The binder covers a patch of Paenibacillus arsenate reductase where a short helix, rich in greasy side chains, lies beside a proline-rich loop. The starting design, a 94-residue minibinder, sets its first two helices against this surface. All structures and binding effects described here are inferred by computation, not observed in experiments.

Target sequence: MRCDMKYPVRVFFLSYHNNYCRSQMAEAFMSFCGRERVRVGSGGILPQQIHPLTFQVMDEVGIPLYRPSSVQIDMVTLIHSDLIVVLCNDRIERCPRFPASYSSIHWNFVDPLVMDTSTILDFRRIRDLIRMHVLELCKQFDLPCSQTSF

Starting binder: MKKDKKLTYEEFIKIAEELIPEDIDKIAKLLEKKAKKDPDVKNDEKYQKLQQRFLELFMAAFGVEDDDDPEEYTLADYKEIQKDFKKLRKELKN

Structure prediction before any mutation:
Amino acid sequence: MRCDMKYPVRVFFLSYHNNYCRSQMAEAFMSFCGRERVRVGSGGILPQQIHPLTFQVMDEVGIPLYRPSSVQIDMVTLIHSDLIVVLCNDRIERCPRFPASYSSIHWNFVDPLVMDTSTILDFRRIRDLIRMHVLELCKQFDLPCSQTSF
Amino acid sequence: MKKDKKLTYEEFIKIAEELIPEDIDKIAKLLEKKAKKDPDVKNDEKYQKLQQRFLELFMAAFGVEDDDDPEEYTLADYKEIQKDFKKLRKELKN
Repeated sequence: MRCDMKYPVRVFFLSYHNNYCRSQMAEAFMSFCGRERVRVGSGGILPQQIHPLTFQVMDEVGIPLYRPSSVQIDMVTLIHSDLIVVLCNDRIERCPRFPASYSSIHWNFVDPLVMDTSTILDFRRIRDLIRMHVLELCKQFDLPCSQTSF
Repeated sequence: MKKDKKLTYEEFIKIAEELIPEDIDKIAKLLEKKAKKDPDVKNDEKYQKLQQRFLELFMAAFGVEDDDDPEEYTLADYKEIQKDFKKLRKELKN
């Protein structure tokens, strides 16, 4: 996937139901990994408050979240992105598709907030899954990943 | 406009790519200009409603799943979406 990449690479993490678990985690990991070589945005179609366990599990890995309230999607950031990453489970959500003029990929993850029985272990599981996928993206973009820091 | 001709997924995408043109780019530029003039405008309720309306129109044009038959959408529906993009662009100029 290495092309003539022009830095900074603009990546937008889009959650369909809400911004606060999946896309927030992804944005934080990508920003930490890519430093000045990325510009990251995130948002959810149905924004909600960030669940406290989201903050807790991200603090556990030393990458705190600093967005305490709901976030309106900034459409300017979204449509100018080099890559849109859709975090959506296509079995329980209607996942958006983008035309070929927008580069997009789909991460089929379940949002812990849609499950009544979600525990901190569920939040840790999704955190680690997102971290792994972000690290792979960072490798594909030849970014300065601190792989041992995660 | 012709009757309720149903569109395939590929026809939806082709029409949506025709809707991307100058209007979407101009709307984005107008929003960006407002944010550059006043960075605090991103907290303004009117600005947030305009951003939400832009999102709604964008998703109406592109929010069709790959496996879905777009039986609810016709060419007339997409022309209405295009008119709504033009209305949003005009509102942002004021």

The target's helix presents Met75, Val76, Ile79 and His80, preceded by Gln72, Ile73 and Asp74. Its loop runs from Arg94 to Tyr102, with Tyr16 and Ile45 nearby. Edits always refer to the binder, and each variant is compared with the running best, initially the starting design.

We begin with I20L/A28I/Q48L/D68T. Binder Ala28 rests on target Ile79 and binder Gln48 grazes target Gln72, while the other two positions make no lasting contact. Predicted affinity is about the same, so the edits are dropped. Ile28 adds contact with target Val76, and Leu48 meets target Gln72 and hydrogen-bonds to it through the backbone. The salt bridge from binder Lys42 to target Asp74 disappears, however, so gains and losses may cancel.

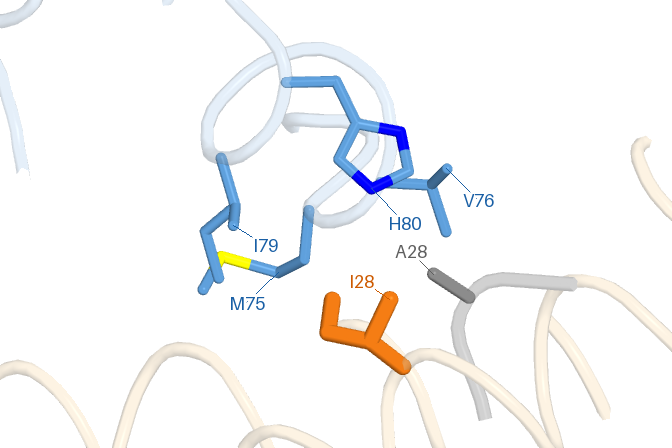
A28I near target Met75, Val76, Ile79 and His80, with the old side chain gray, the new one orange and target residues blue. In every panel, a dashed line is a polar contact in that particular model; a bond that most other predictions lack is treated as absent in the text.

F58M changes a helix 2 ring that lies against target Met75, Phe98 and Tyr102. The variant is predicted to bind about as well and is not kept. Met58 retains target Phe98 and trades the other partners for Ile79, suggesting that a flexible hydrophobic chain can stand in for the ring.

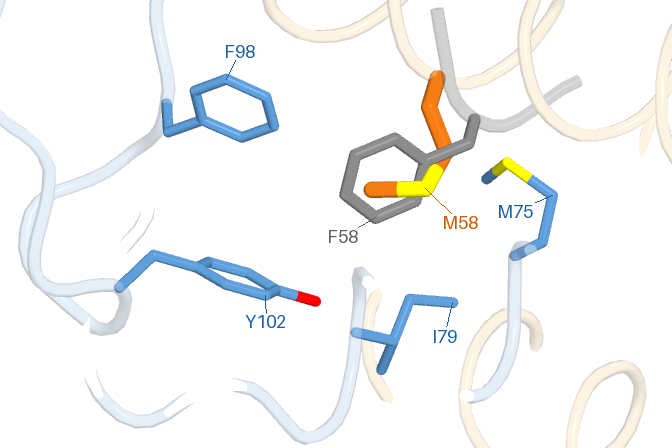
F58M among target Met75, Ile79, Phe98 and Tyr102.

L55E replaces a helix 2 leucine that leans on target Ile73 and Met75. This is expected to hurt. Glu55 still touches Met75 and hydrogen-bonds to target Tyr16, but leaves Ile73, and binder Gln52 loses its hydrogen bond to target Gln72. The new bond probably cannot repay the cost of putting a charge among greasy neighbors.

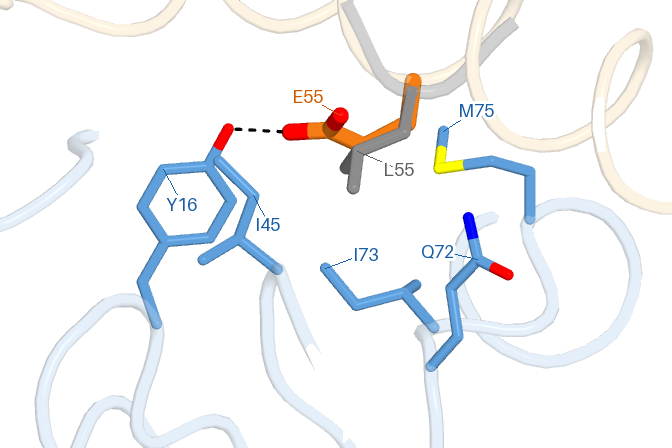
L55E with target Tyr16, Ile45, Gln72, Ile73 and Met75.

F54E edits the neighboring phenylalanine, which spans target Met75 and Ile79. Predicted affinity is far lower, and the binder cannot be reliably placed on the target. A carboxylate here would likely give up water without finding a polar partner, while covering much less of the hydrophobic surface.

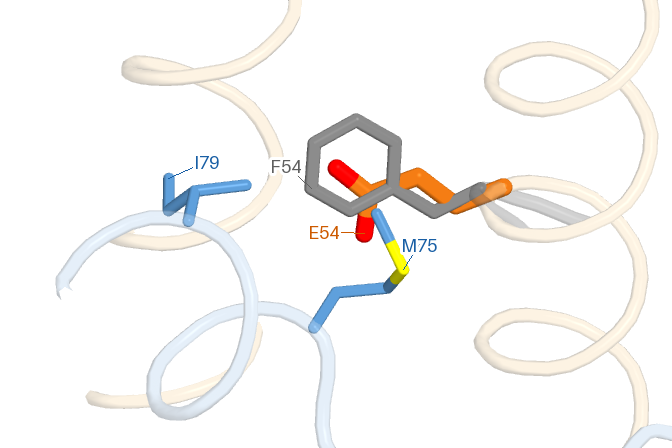
F54E beside target Met75 and Ile79.

On helix 1, L31Q alters a leucine in contact with target Val76. The variant is predicted to bind more weakly. Gln31 only brushes the valine, plausibly because a polar amide is a poor match for its methyl groups.

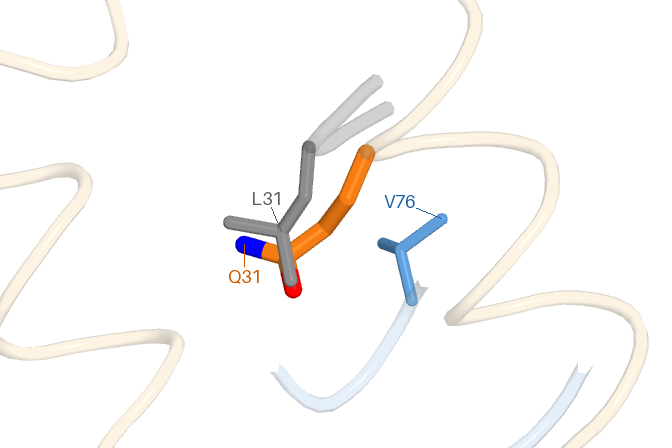
L31Q opposite target Val76.

V64L lengthens a residue in the loop after binder helix 2, where valine has no consistent target contact. This edit is expected to help, and the variant becomes the running best. Leu64 reaches target Pro96 and Phe98, and its backbone hydrogen-bonds to target Tyr16. Binder Met59 also meets Tyr16, and the backbones of binder Gln48 and Gly63 bond to target Gln72 and Arg94, respectively. The longer side chain seems to draw the binder's loop into the interface.

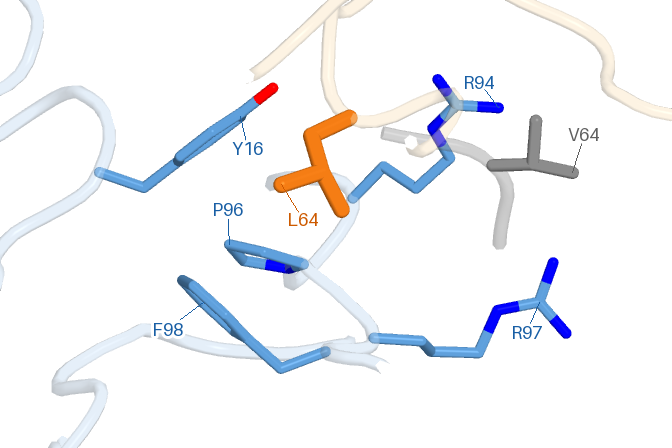
V64L near target Tyr16, Arg94, Pro96, Arg97 and Phe98, with the old binder laid onto the new pose.

With Leu64 in place comes E17I/I20L/A28V/F62E. Binder Glu17 touches target Pro99 and hydrogen-bonds to the Ala100 backbone, and binder Phe62 lies on target Pro99 and Tyr102. Binder Ala28 skims target Val76 and His80, while Ile20 has no regular partner. The variant is predicted to bind far more weakly, with no trustworthy binding arrangement. Disturbing both residues around target Pro99 is a plausible cause, though no edit is isolated.

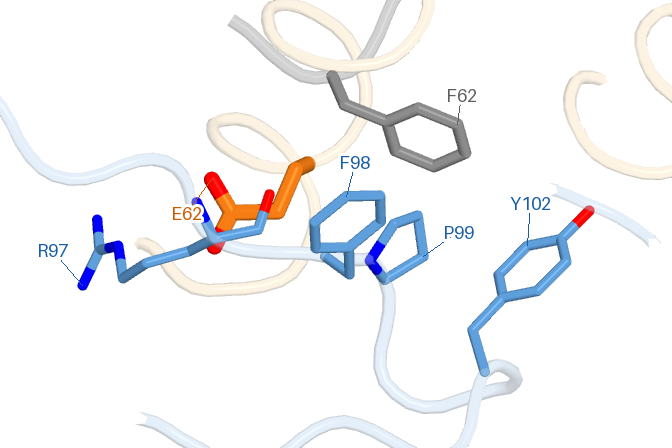
F62E beside target Arg97, Phe98, Pro99 and Tyr102.

E17A/Q51F/M59V/L64D again changes binder Glu17 at the target's loop. Binder Gln51 hydrogen-bonds to target Asp74 and the Met75 backbone, Met59 covers target Tyr16 and Ile45, and Leu64 holds its newly made contacts. Predicted affinity falls sharply, and the complex is too uncertain to interpret. Losing polar bonds and hydrophobic cover together may simply be too much.

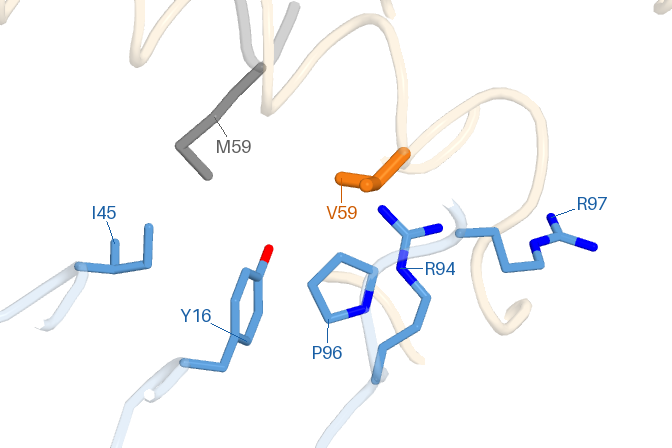
M59V near target Tyr16, Ile45, Arg94, Pro96 and Arg97, with the variant laid onto the earlier design's pose.

In E17Q/L31I/F54M/P70K, binder Glu17 starts against target Pro99 and Ala100, and Phe54 against target Met75 and Ile79. Binder Leu31 and Pro70 lightly touch target Val76 and Arg94, respectively. The combination is expected to hurt greatly, and yields no dependable pose. Most of these swaps look mild, but removing the charge at 17 or the ring at 54 could each matter.

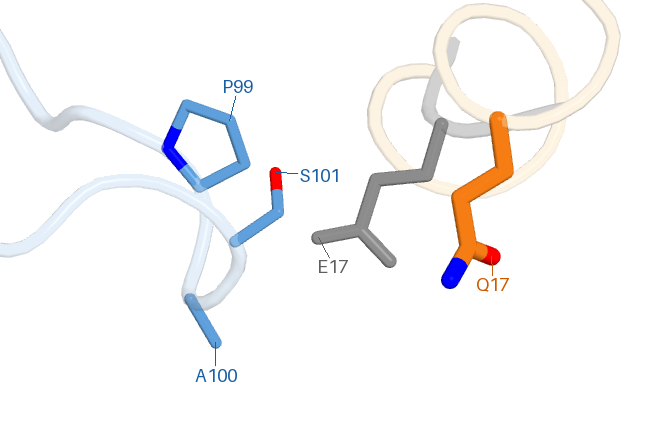
E17Q near target Pro99, Ala100 and Ser101, with the variant laid onto the earlier design's pose.

E56M changes a helix 2 glutamate with no persistent target contact. Predicted binding is essentially unchanged, and glutamate stays. Met56 finds no partner either, so its greasy chain presumably has nothing to bury itself against.

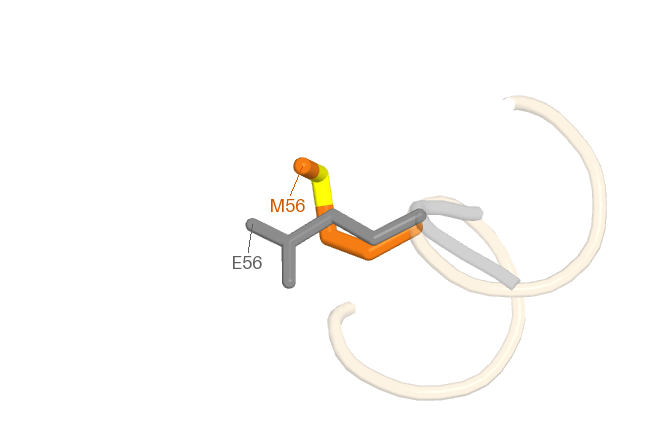
E56M, with no target residue close enough to be drawn.

L55Q returns to the leucine that now contacts target Ile45, Ile73 and Met75. Predicted affinity holds about level, and leucine is retained. Gln55 keeps Ile73 and Met75, although binder Met59 leaves target Tyr16 and binder Glu65 loses a backbone hydrogen bond to target Arg94. Glutamine has nearly the shape of glutamate, so the earlier L55E penalty probably reflects charge more than polarity.

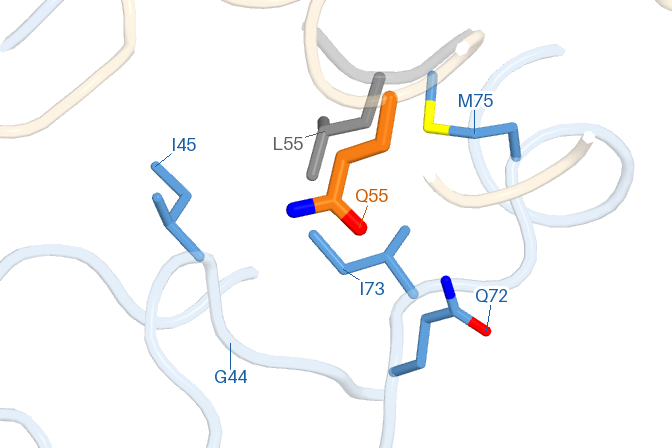
L55Q with target Gly44, Ile45, Gln72, Ile73 and Met75.

Next is I24M/Q51N/E72D/Y78I. Binder Ile24 touches target Ile79, and binder Gln51 bonds to target Asp74 and the Met75 backbone; binder Glu72 and Tyr78 make no sustained contact. The variant is predicted to bind more tightly and becomes the running best, carrying all four edits forward. Asn51 hydrogen-bonds to the backbone of target Ile73 and Met75 and nestles against Met75, while Met24 turns to target Tyr102. Binder Asp25 gains a hydrogen bond to Tyr102, Glu32 meets target His80, and Phe62 forms a backbone-to-backbone bond with target Arg97. Some contacts lapse, including binder Phe58 with target Tyr102. Closer backbone pairing may explain the gain, but no single edit can be credited.

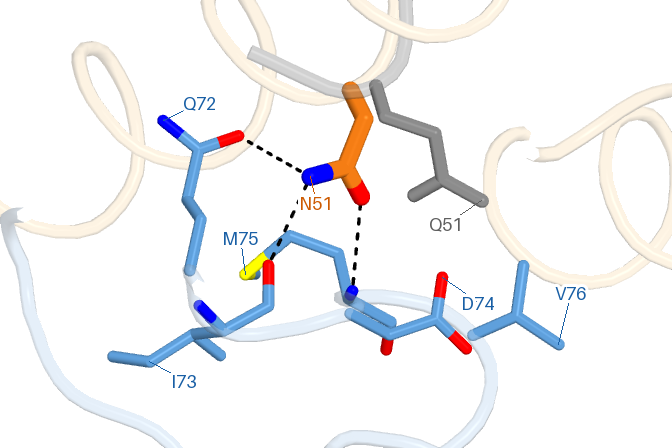
Q51N along target Gln72, Ile73, Asp74, Met75 and Val76.

A35L enlarges a helix 1 alanine that has no stable target contact. It is expected to make little difference and is set aside. Leu35 reaches target Val76, but the binder shifts: its Glu17 exchanges target Pro99 and Ala100 for Ser101, and its Met24 leaves target Tyr102. The extra bulk appears to rearrange contacts without a net gain.

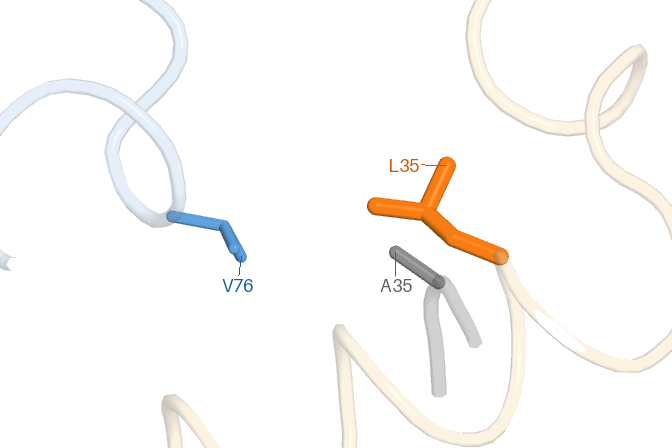
A35L opposite target Val76.

Y9F/M24L/D25E/F54Y makes chemically conservative swaps. Binder Tyr9 lies on target Arg97, Met24 and Asp25 both engage target Tyr102, and Phe54 covers target Met75 and Ile79. Predicted affinity is lower. Phe9 and Leu24 only graze the old partners, Glu25 lacks the hydrogen bond to Tyr102, and Tyr54 keeps Met75 but not Ile79. Several small misfits probably add up.

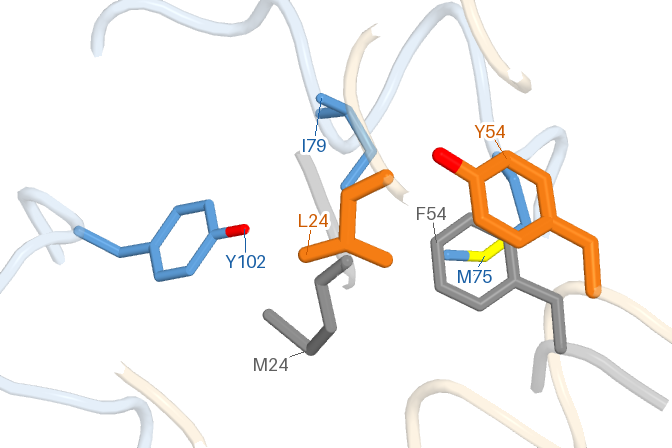
F54Y and M24L with target Met75, Ile79 and Tyr102.

E17Y/K42Y/N51G/L64Q involves binder Glu17 at target Pro99 and Ala100, the Lys42 salt bridge to target Asp74, and Asn51 on the backbone of target Ile73 and Met75. Binder Leu64 by now only brushes target Arg94, Cys95 and Arg97. Much weaker binding is predicted, and the binder's placement becomes uncertain. Polar anchors change on both sides of the patch, and glycine may also loosen helix 2.

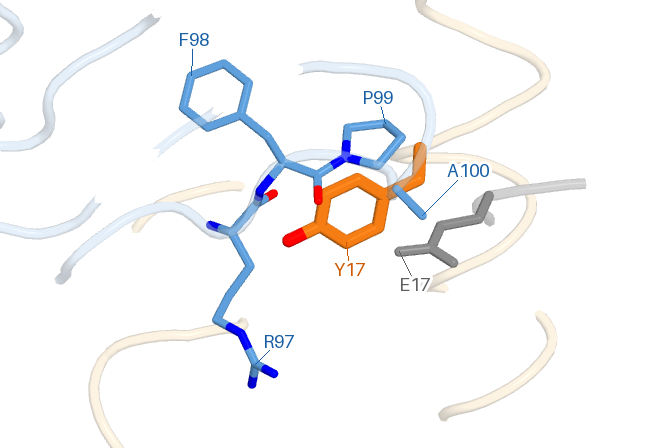
E17Y near target Arg97, Phe98, Pro99 and Ala100, with the variant laid onto the earlier design's pose.

In K29Q/N51K/L55Q/G63E, binder Asn51 bonds to the backbone of target Ile73 and Met75, and Leu55 touches both residues and Ile45. Binder Lys29 and Gly63 just reach target His80 and Pro96, respectively. These edits are expected to hurt badly, and no credible pose emerges. Since L55Q alone was tolerated earlier, suspicion falls on the others, perhaps the long lysine at 51 or the loss of a flexible loop glycine.

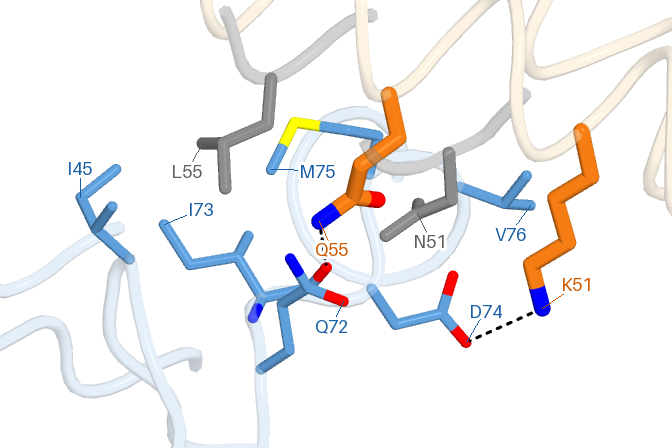
L55Q and N51K near target Ile45, Gln72, Ile73, Asp74, Met75 and Val76.

A28K/K42M/M59R/F62M changes binder Ala28 against target Ile79 and His80, Lys42 paired with target Asp74, Met59 over target Tyr16 and Ile45, and Phe62 at target Arg97 and Pro99. Predicted affinity is much lower. The binder moves, with its Lys28 reaching target Ser101 and Tyr102 and its Met62 lying on target Pro96 and Arg97. Met42 touches target Val76 but cannot form the salt bridge, and Arg59 keeps only target Ile45. Binder Glu17 abandons target Pro99 and Ala100 for a salt bridge with Arg97. The new contacts apparently fail to replace the old fit.

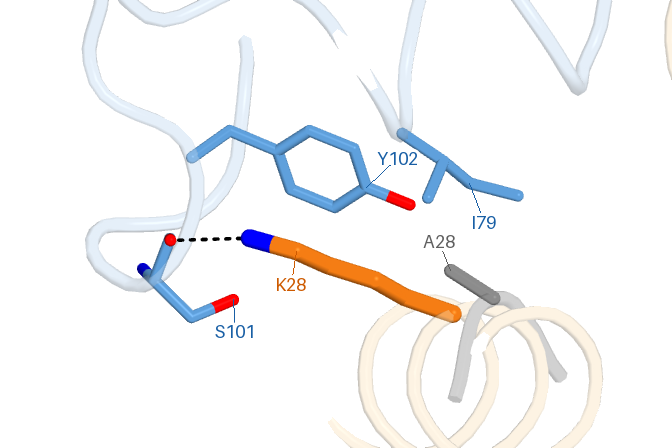
A28K with target Ile79, Ser101 and Tyr102, the old binder laid onto the new pose.

E17P/M24F/L31W/F58I edits binder Glu17 at target Pro99 and Ala100, Met24 at target Tyr102, Leu31 at target Val76, and Phe58 between target Met75 and Phe98. The variant is predicted to bind far more weakly. In a shifted pose, Pro17 touches target Arg97 and Pro99 without the hydrogen bond, and Trp31 stays on Val76, but Phe24 and Ile58 hardly meet the target. Binder Leu55 also leaves target Met75. Redistributed bulk and a proline within helix 1 may both spoil the fit.

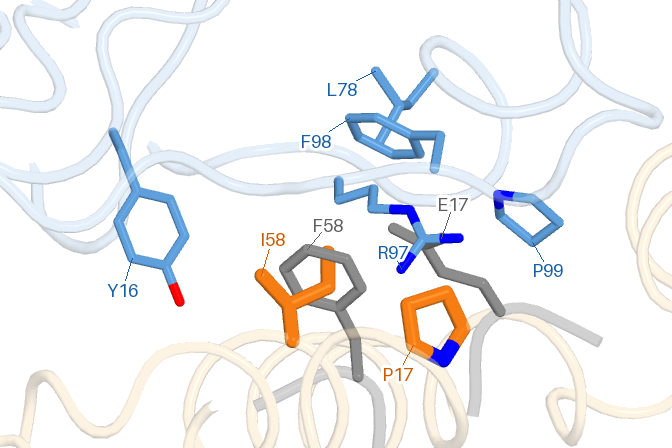
E17P and F58I with target Tyr16, Leu78, Arg97, Phe98 and Pro99, the old binder laid onto the new pose.

The best design overall carries I24M/Q51N/V64L/E72D/Y78I. It is predicted to bind far more tightly than the starting design, with a confidently modelled interface.

Final binder: MKKDKKLTYEEFIKIAEELIPEDMDKIAKLLEKKAKKDPDVKNDEKYQKLNQRFLELFMAAFGLEDDDDPEDYTLADIKEIQKDFKKLRKELKN

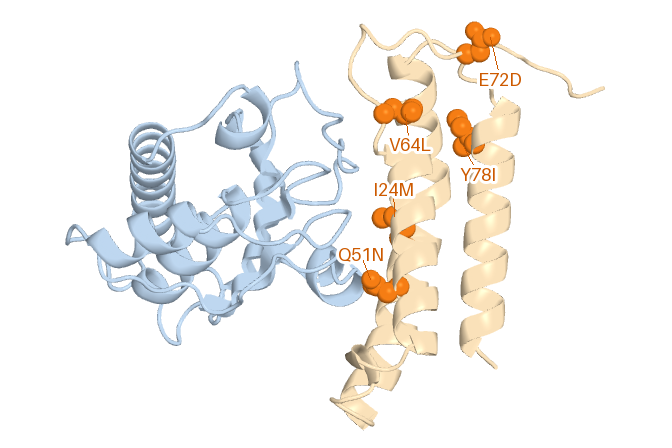
The final complex, with the target pale blue, the binder pale orange and side chains that differ from the start as orange spheres.

The predictions favor hydrophobic cover for target Met75, Val76, Ile79 and Phe98: phenylalanine at binder position 54, leucine at 31, and phenylalanine or methionine at 58. Position 55 accepts leucine or neutral glutamine. Leucine is favored over valine at 64, although its contacts fade in the final design.

Around that center, the modelled interface uses binder Asn51 on the backbone of target Ile73 and Met75, Lys42 against target Asp74, Met59 over target Tyr16 and Ile45, Met24 and Asp25 at target Tyr102, and Glu17 and Phe62 at target Pro99. These preferences are less certain, because those positions changed only in combination.

The predictions argue against negative charge at binder positions 54 and 55, a polar amide at 31, and replacing several anchoring residues at once. They show no reward for added hydrophobic bulk at 35 or 56.